Designing a nanobody against a muconolactone isomerase domain

How does a binder grip a surface where greasy side chains lie among amides and charges? It must cover the nonpolar parts while offering partners to the polar groups it takes out of water. Our target, a muconolactone isomerase domain-containing protein from a Rhodospirillaceae bacterium, poses this problem across helices and neighboring loops.

Target sequence: MIYMIEAKIDYNLIDQEALPAILEAEWKISDELHASGRMLGIWRKANAKGVVAIWNMPDHDAVSDQIRAMPLYPYFSEVAVTPLVAHPRFPQYCEPPQDAD

Starting nanobody: QVQLVESGGGLVQPGGSLRLSCAASGITDDFSFMGWYRQAPGKQRELVARSDNYGDTKYADSVKGRFTISRDNDKSTVYLQMNSLKPEDTAVYYCNIFALGIYSPDYIYSWGQGTQVTVSS

Predicted complex (target, then binder):
């Protein structure tokens, strides 16, 4: 199932000395999610204070468990999870990216 | 490389004022925190004040109402106006930056060399 994950990050909650290590751990988990097909895409919000990600998870329990496992989870000021279905008129625009392009 | 240039420390009597400045060079990022930490002898380094480039600020409770952080985004410079100084404000004050680029995969995290603030009669 496809889920849109929207997270807002409150950097004021984070000790600035700990922030590099937290981000590096966050990015390592994101790489793992992508490599396993559990994350299809991630975008940084243009103000840098959050992300939008597209996850491919079996159910809402898997989504909830993964969100709570993220190193940045204690510092999310808002988290929204929206289950998605392919748009029925344009399913070809909802396909995963092809190799080499 | 990012370079941080601090100035404005010194010796002042209780009740006096100082203004610290920290200029960052070598940044092109769209989002950054710049601010001040302090460390007294035998104590852990603590946040004093910080500001992002959108005006979001945070102060330590011990300095609220006495210290004001401000920022000149055009000069990538942060200022700390310290009023009503007390002997317990005596510390080395360090400038710090954390920066994220919108189009860069890297972050910037850097410390200044520190400037001494001494409040004594």
């Amino acid at each position: 199932m496809i889920y849109m994950i929207e997270a807002k990050i409150d950097y004021n909650l984070i000790d600035q000395e700990a922030l590099p290590a937290i981000l590096e751990a966050e990015w390592k988990i994101s790489d793992e999610l992508h490599a396993s097909g559990r994350m299809l895409g991630i975008w940084r919000k243009a103000n840098a204070k959050g992300v939008v990600a597209i996850w491919n998870m079996p159910d809402h329990d898997a989504v909830s468990d993964q969100i709570r496992a993220m190193p940045l989870y204690p510092y999310f000021s808002e988290v929204a999870v929206t289950p998605l279905v392919a748009h029925p008129r344009f399913p070809q625009y909802c396909e995963p990216p092809q190799d080499a392009d | 490389q990012v370079q941080l240039v601090e100035s404005g420390g010194g010796l002042v009597q209780p009740g006096g004022s100082l203004r610290l400045s920290c200029a960052a060079s070598g940044i092109t990022d769209d989002f950054s925190f710049m601010g001040w930490y302090r460390q007294a002898p035998g104590k852990q380094r603590e946040l004093v004040a910080r500001s992002d480039n959108y005006g979001d600020t945070k102060y330590a409770d011990s300095v609220k109402g006495r210290f004001t952080i401000s920022r000149d985004n055009d000069k990538s410079t942060v200022y700390l106006q310290m009023n009503s100084l007390k002997p317990e404000d005596t510390a080395v004050y360090y400038c710090n930056i954390f920066a994220l680029g919108i189009y860069s995969p890297d972050y910037i995290y850097s410390w200044g060399q520190g400037t001494q603030v001494t409040v004594s009669s």

Every structure and outcome here is a computer prediction, with nothing measured. Numbering runs sequentially along each chain, without an antibody scheme. Each round changes the nanobody and is compared with the parent sequence, the best design so far.

1. Q: The binder's CDR3 lies along a target helix. Tyr107 rests on the target's Pro20, Glu24 and Trp27 and hydrogen-bonds to Glu24, while Tyr109 covers Gln16 and Pro20. Do Y107E and Y109R help or hurt?

A: They hurt predicted binding, and no reliable pose emerges. Trading two rings for charges probably sacrifices packing, and Glu107 could repel the target's Glu24.

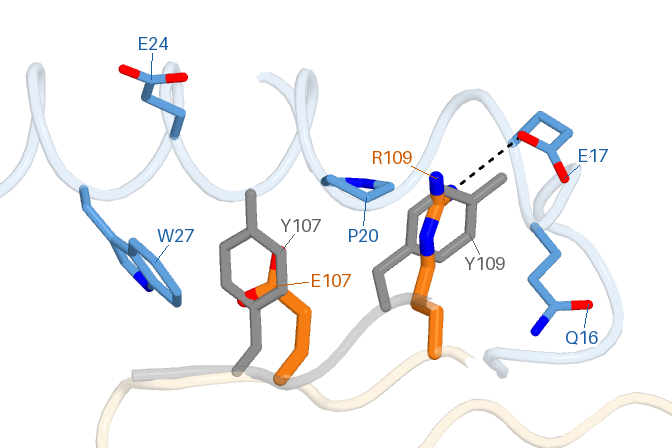
Y107E and Y109R near target Gln16, Pro20, Glu24 and Trp27, with old side chains gray, new ones orange and target residues blue. Only one of the repeated predictions is pictured each time, with dashes for its possible hydrogen bonds; the text follows the consensus of the predictions, so the two can differ.

2. Q: Also in CDR3, Ile102 touches target Ala46. Do I102Y and Y107V, which removes the ring beside target Glu24, leave binding unchanged?

A: No, predicted binding goes down. Tyr102 only grazes Ala46. Val107 meets target Leu23 and Trp27 but loses Pro20 and Glu24, so valine may be too short, and it cannot hydrogen-bond through its side chain.

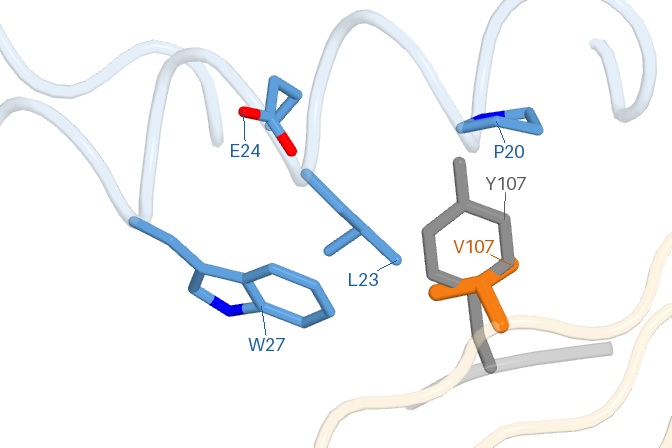
Y107V beside target Pro20, Leu23, Glu24 and Trp27.

3. Q: In CDR1, Phe31 contacts target Tyr11, Ala48 and Lys49, and Phe33 also leans on Tyr11. Would F31W and F33L strengthen the grip?

A: Yes, in the model they do, and this becomes the parent sequence. Trp31 holds Tyr11 and Lys49, while Leu33 touches both Tyr11 and target Asn12. Leucine may fit this spot more comfortably, though either change could be responsible.

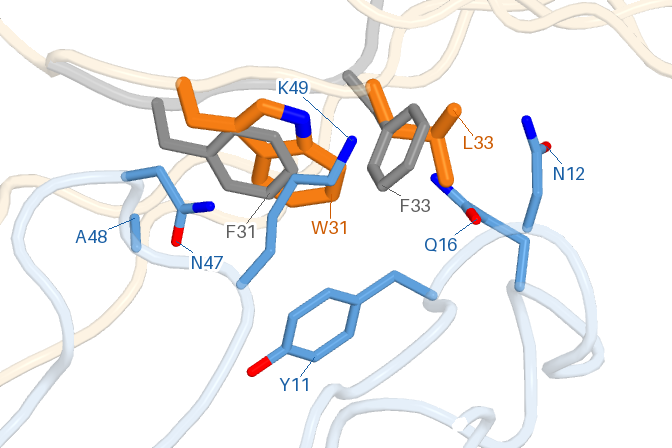
F31W and F33L around target Tyr11, Asn12, Ala48 and Lys49.

4. Q: CDR2's Asp52 forms a salt bridge with target Lys49, and CDR3's Gly101 makes a backbone hydrogen bond to target Arg44. What do D52L and G101Q do to binding?

A: They severely impair predicted binding. Gln101 keeps the backbone bond, but Leu52 lies against target Asn12 and cannot pair with lysine. The lost salt bridge is the likelier cause.

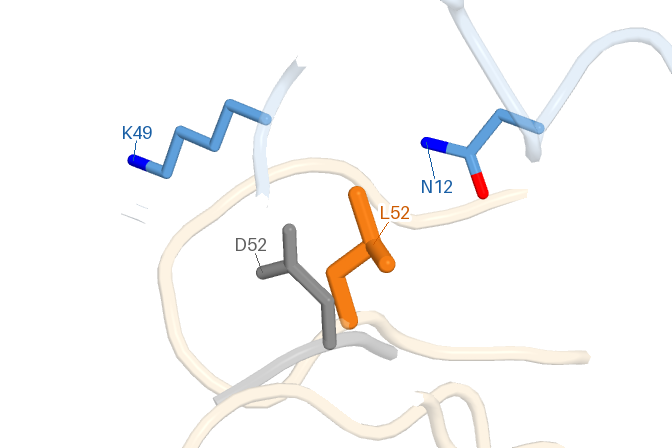
D52L with target Asn12 and Lys49.

5. Q: Trp31 sits against target Tyr11 and Lys49, while CDR3's Pro105 skims target Trp27. Do W31M and P105F damage binding?

A: They do; modelled binding suffers badly. Met31 touches Tyr11 and Ala48 but leaves Lys49, and Phe105 still hardly reaches Trp27. Removing proline may loosen the loop for no return.

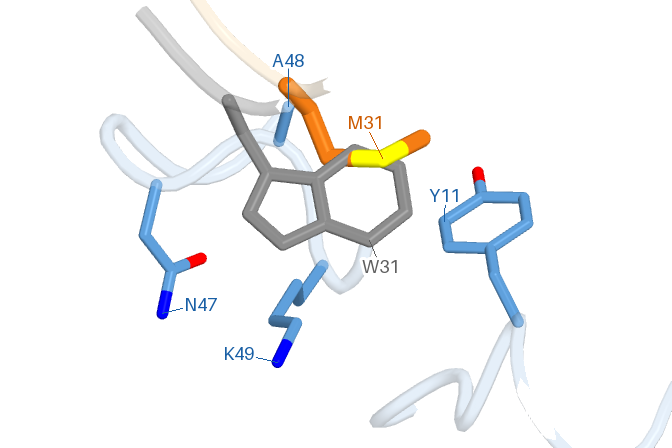
W31M among target Tyr11, Ala48 and Lys49.

6. Q: Leu33 contacts target Tyr11 and Asn12. Tyr109 covers target Gln16 and Pro20 and hydrogen-bonds to the Gln16 backbone. Do L33P and Y109F help or hurt?

A: They hurt greatly in the prediction, which finds no trustworthy pose. Proline may distort the backbone at the end of CDR1, and phenylalanine lacks tyrosine's hydroxyl; this round cannot separate the two.

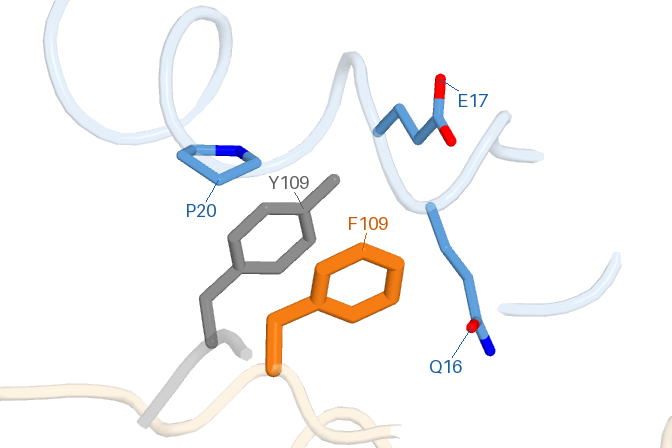
Y109F by target Gln16, Glu17 and Pro20.

7. Q: CDR3's Phe98 nestles against target Tyr11, Leu19 and Leu23. Does F98Y leave binding unchanged?

A: No, computed binding falls sharply. Tyr98 keeps both leucines and reaches target Pro20, but loses Tyr11. This greasy patch probably has neither room nor a partner for an added hydroxyl.

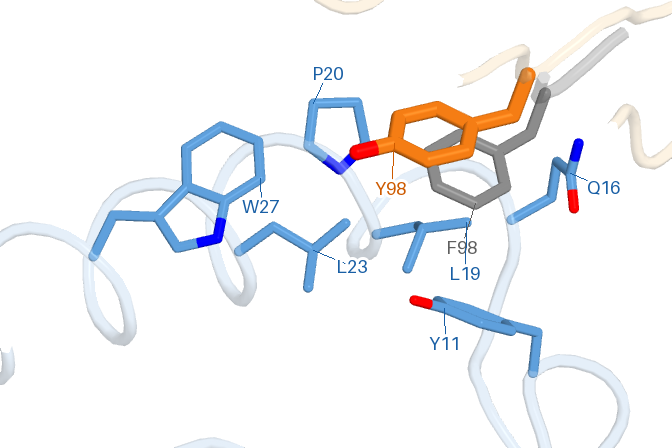
F98Y amid target Tyr11, Leu19, Pro20 and Leu23.

8. Q: Ile102 lies against target Ala46 and Ala48. Would I102R strengthen the grip?

A: Yes, it strengthens predicted binding and joins the parent sequence. Arg102 merely brushes Ala46, so its own contacts don't explain the gain. The benefit may be indirect: binder Asp56 now pairs with target Lys49 instead of sitting near the like-charged target Asp10, and binder Leu100 reaches target Arg44.

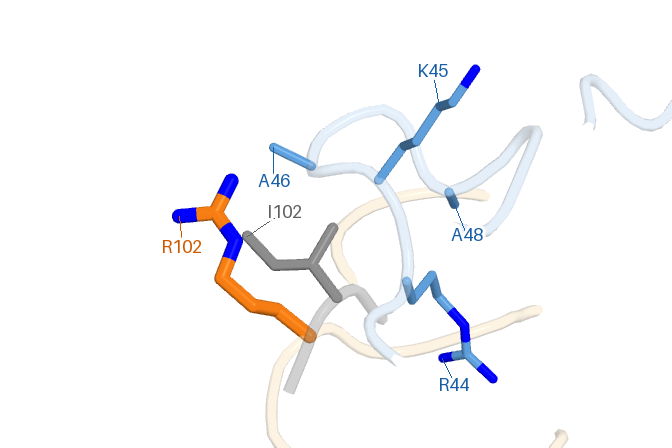
I102R near target Arg44, Ala46 and Ala48.

9. Q: Trp31 now touches target Tyr11, Ala48 and Lys49, and Gly101 still bonds to target Arg44. What do W31L and G101S do?

A: They enhance modelled binding, and both are carried forward. Leu31 keeps all three partners, while Ser101 drops the backbone bond and scarcely meets Arg44. A compact hydrophobe evidently suffices at 31, but neither change can claim the gain alone.

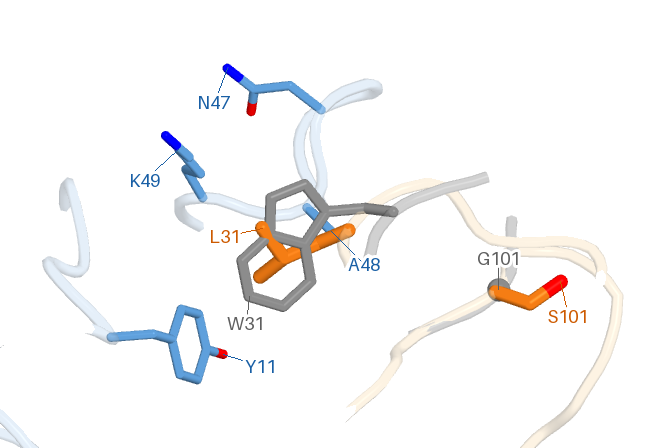
W31L, from the W31L and G101S pair, beside target Tyr11, Ala48 and Lys49.

10. Q: CDR1's Asp30 skirts the target loop from Ala46 to Ala48, and Leu33 rests on target Tyr11 and Asn12. Do D30S and L33N damage binding?

A: They do; predicted binding suffers heavily. Ser30 stays peripheral. Asn33 hydrogen-bonds to Asn12 but gives up Tyr11, and the binder's Arg50 loses its bonds to target Asn12 and Ile14. The new amide may disrupt a better polar network than it supplies.

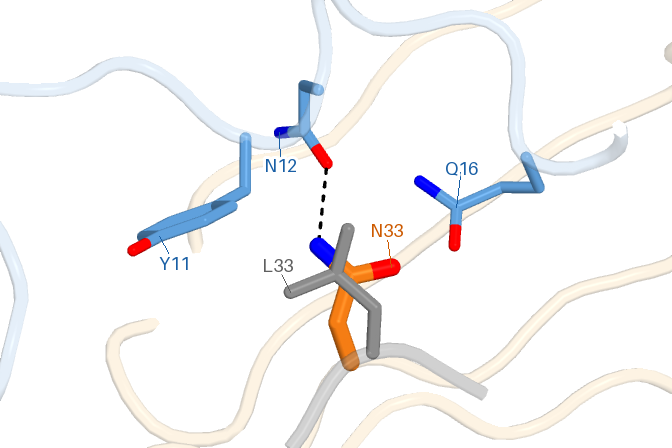
L33N next to target Tyr11, Asn12 and Gln16.

11. Q: CDR3's Leu100 contacts target Tyr11, Arg44 and Ala48, while Arg102 grazes Ala46. Do L100F and R102L help or hurt?

A: They hurt predicted binding severely. Phe100 keeps the same partners, and Leu102 settles onto Arg44, Ala46 and Ala48, adding a backbone bond to Arg44. Yet binder Leu31 and Tyr54 lose contacts on that target loop, so the added packing may displace its neighbors.

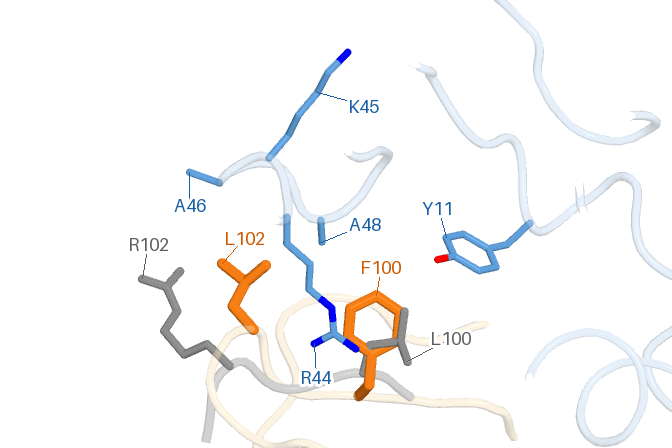
L100F and R102L with target Tyr11, Arg44, Ala46 and Ala48.

12. Q: Phe98 still occupies the target's Tyr11, Leu19 and Leu23 patch. Does F98W leave binding unchanged?

A: No, modelled binding drops steeply. Trp98 touches the same residues, but binder Tyr107 loses packing on target Leu23 and Glu24, and Tyr109 loses its bond to target Gln16. As with tyrosine, anything larger than phenylalanine seems to crowd this spot.

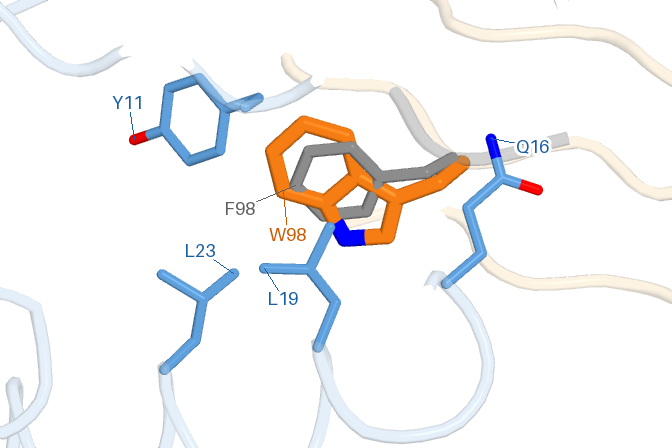
F98W against target Tyr11, Leu19 and Leu23.

13. Q: Leu33 touches target Tyr11 and Asn12, and Tyr107 spans target Pro20, Leu23, Glu24 and Trp27. Would L33P and Y107R strengthen the grip?

A: No, the predicted grip is much weaker, with no dependable pose. Both designs containing Pro33 end this way, which suggests backbone strain, although losing the ring at 107 may contribute.

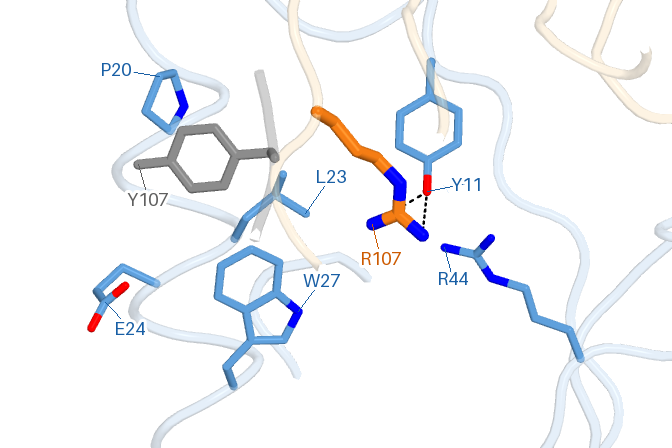
Y107R facing target Pro20, Leu23, Glu24 and Trp27.

14. Q: CDR2's Lys58 hydrogen-bonds to the backbone of target Asn12. What does K58S do?

A: It leaves computed binding essentially unchanged, so the parent sequence keeps lysine. Ser58 is too short to do more than brush Asn12. The lost bond probably adds little, perhaps because water can replace it.

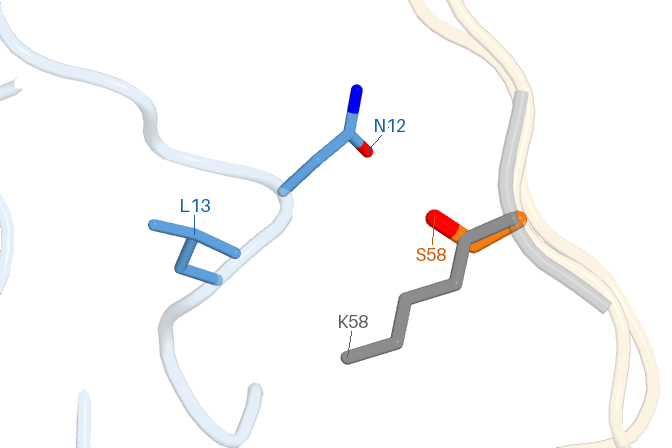
K58S near target Asn12 and Leu13.

15. Q: Pro105 skims target Trp27, and Tyr107 covers the helix while bonding to target Glu24. Do P105I and Y107R damage binding?

A: They do; predicted binding suffers greatly. Ile105 gains packing on Trp27, but Arg107 retains only target Pro20 and forms no salt bridge with Glu24. Binder Phe98 and Tyr109 also lose helix contacts, suggesting that CDR3 slips without its ring or its proline.

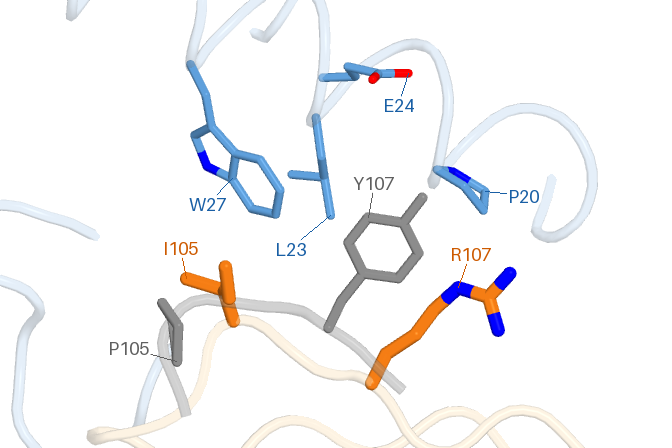
Y107R and P105I along target Pro20, Leu23, Glu24 and Trp27.

16. Q: CDR2's Tyr54 leans on target Asn47 and Lys49. Tyr109 covers target Gln16 and Pro20, bonding to the Gln16 backbone. Do Y54D and Y109F help or hurt?

A: Neither, by prediction, and the parent sequence stays. Asp54 forms a salt bridge with Lys49, while Phe109 loses the bond but contacts Gln16, Glu17 and Pro20. The hydroxyl may be dispensable, or the new charge pair may offset its loss.

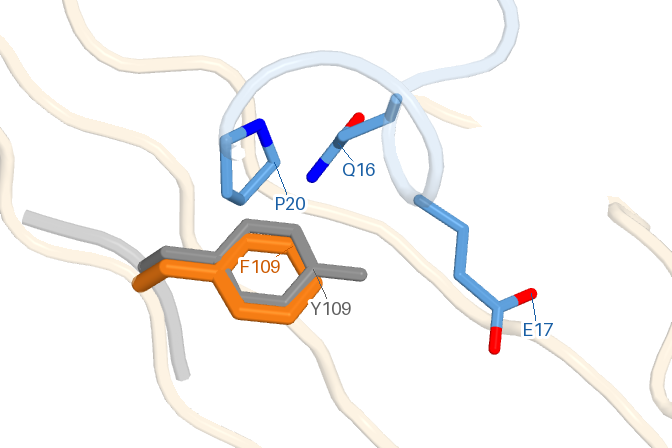
Y109F over target Gln16, Glu17 and Pro20.

17. Q: Arg102 has only glancing contact with target Ala46, and Tyr109 holds target Gln16 and Pro20. Do R102L and Y109F leave binding unchanged?

A: No, modelled binding plunges. Leu102 meets target Arg44 and Ala46, and Phe109 sits as in the previous round, where it was tolerated. Suspicion therefore falls on R102L, as in round 11, though the contacts don't reveal why.

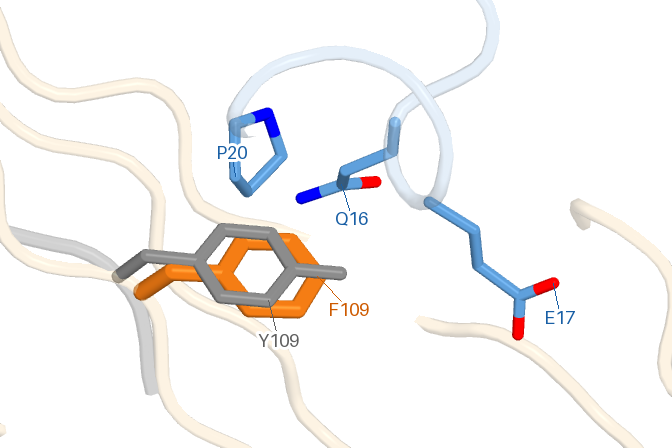
Y109F alongside target Gln16, Glu17 and Pro20.

18. Q: Asp30 borders target Ala46, Asn47 and Ala48, while Leu31 contacts target Tyr11, Ala48 and Lys49. Would D30S and L31F strengthen the grip?

A: No, they weaken the predicted grip. Both positions keep their partners, so contacts offer no explanation. Leucine may fit better than a ring, or Asp30's charge may matter.

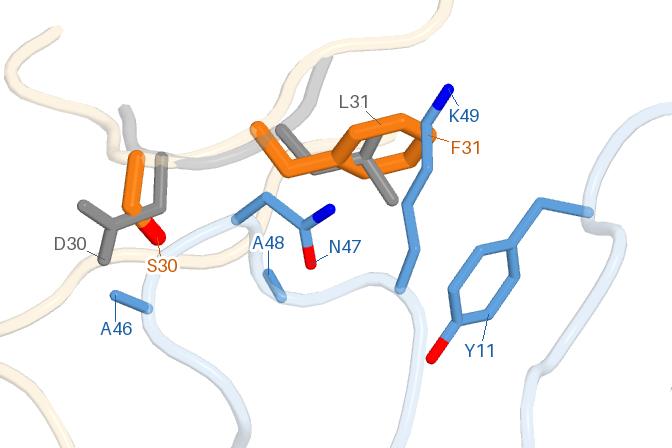
L31F and D30S by target Tyr11, Asn47, Ala48 and Lys49.

The best design comes from round 9 and differs from the start by F31L, F33L, G101S and I102R. It is predicted to bind far better, with a confidently modelled interface.

Final nanobody: QVQLVESGGGLVQPGGSLRLSCAASGITDDLSLMGWYRQAPGKQRELVARSDNYGDTKYADSVKGRFTISRDNDKSTVYLQMNSLKPEDTAVYYCNIFALSRYSPDYIYSWGQGTQVTVSS

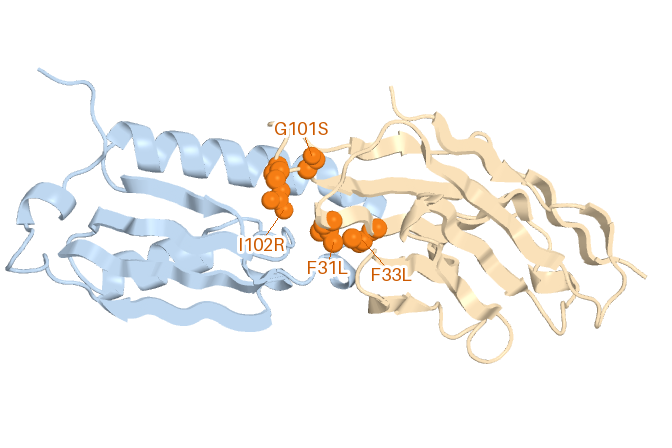
The final complex, with the target pale blue, the binder pale orange and side chains that differ from the start as orange spheres.

So what does this target want? The predictions favor nonpolar side chains around its Tyr11: leucines at binder positions 31, 33 and 100, and phenylalanine at 98, which also covers target Leu19 and Leu23. Along the target helix they favor Tyr107, combining broad packing with a bond to Glu24, and an aromatic ring at 109.

On the polar side, the favored design has binder Arg50 bonding to target Asn12 and Ile14, and binder Asp52 and Asp56 pairing with target Lys49. Arginine is preferred at 102 despite its slight contact, while Lys58 looks optional.

The predictions argue most directly against enlarging Phe98. Paired changes also caution against proline or asparagine at 33, leucine at 52 or 102, and replacing Pro105 or Tyr107. Extra contacts at one position are not favored when they come with losses at its neighbors.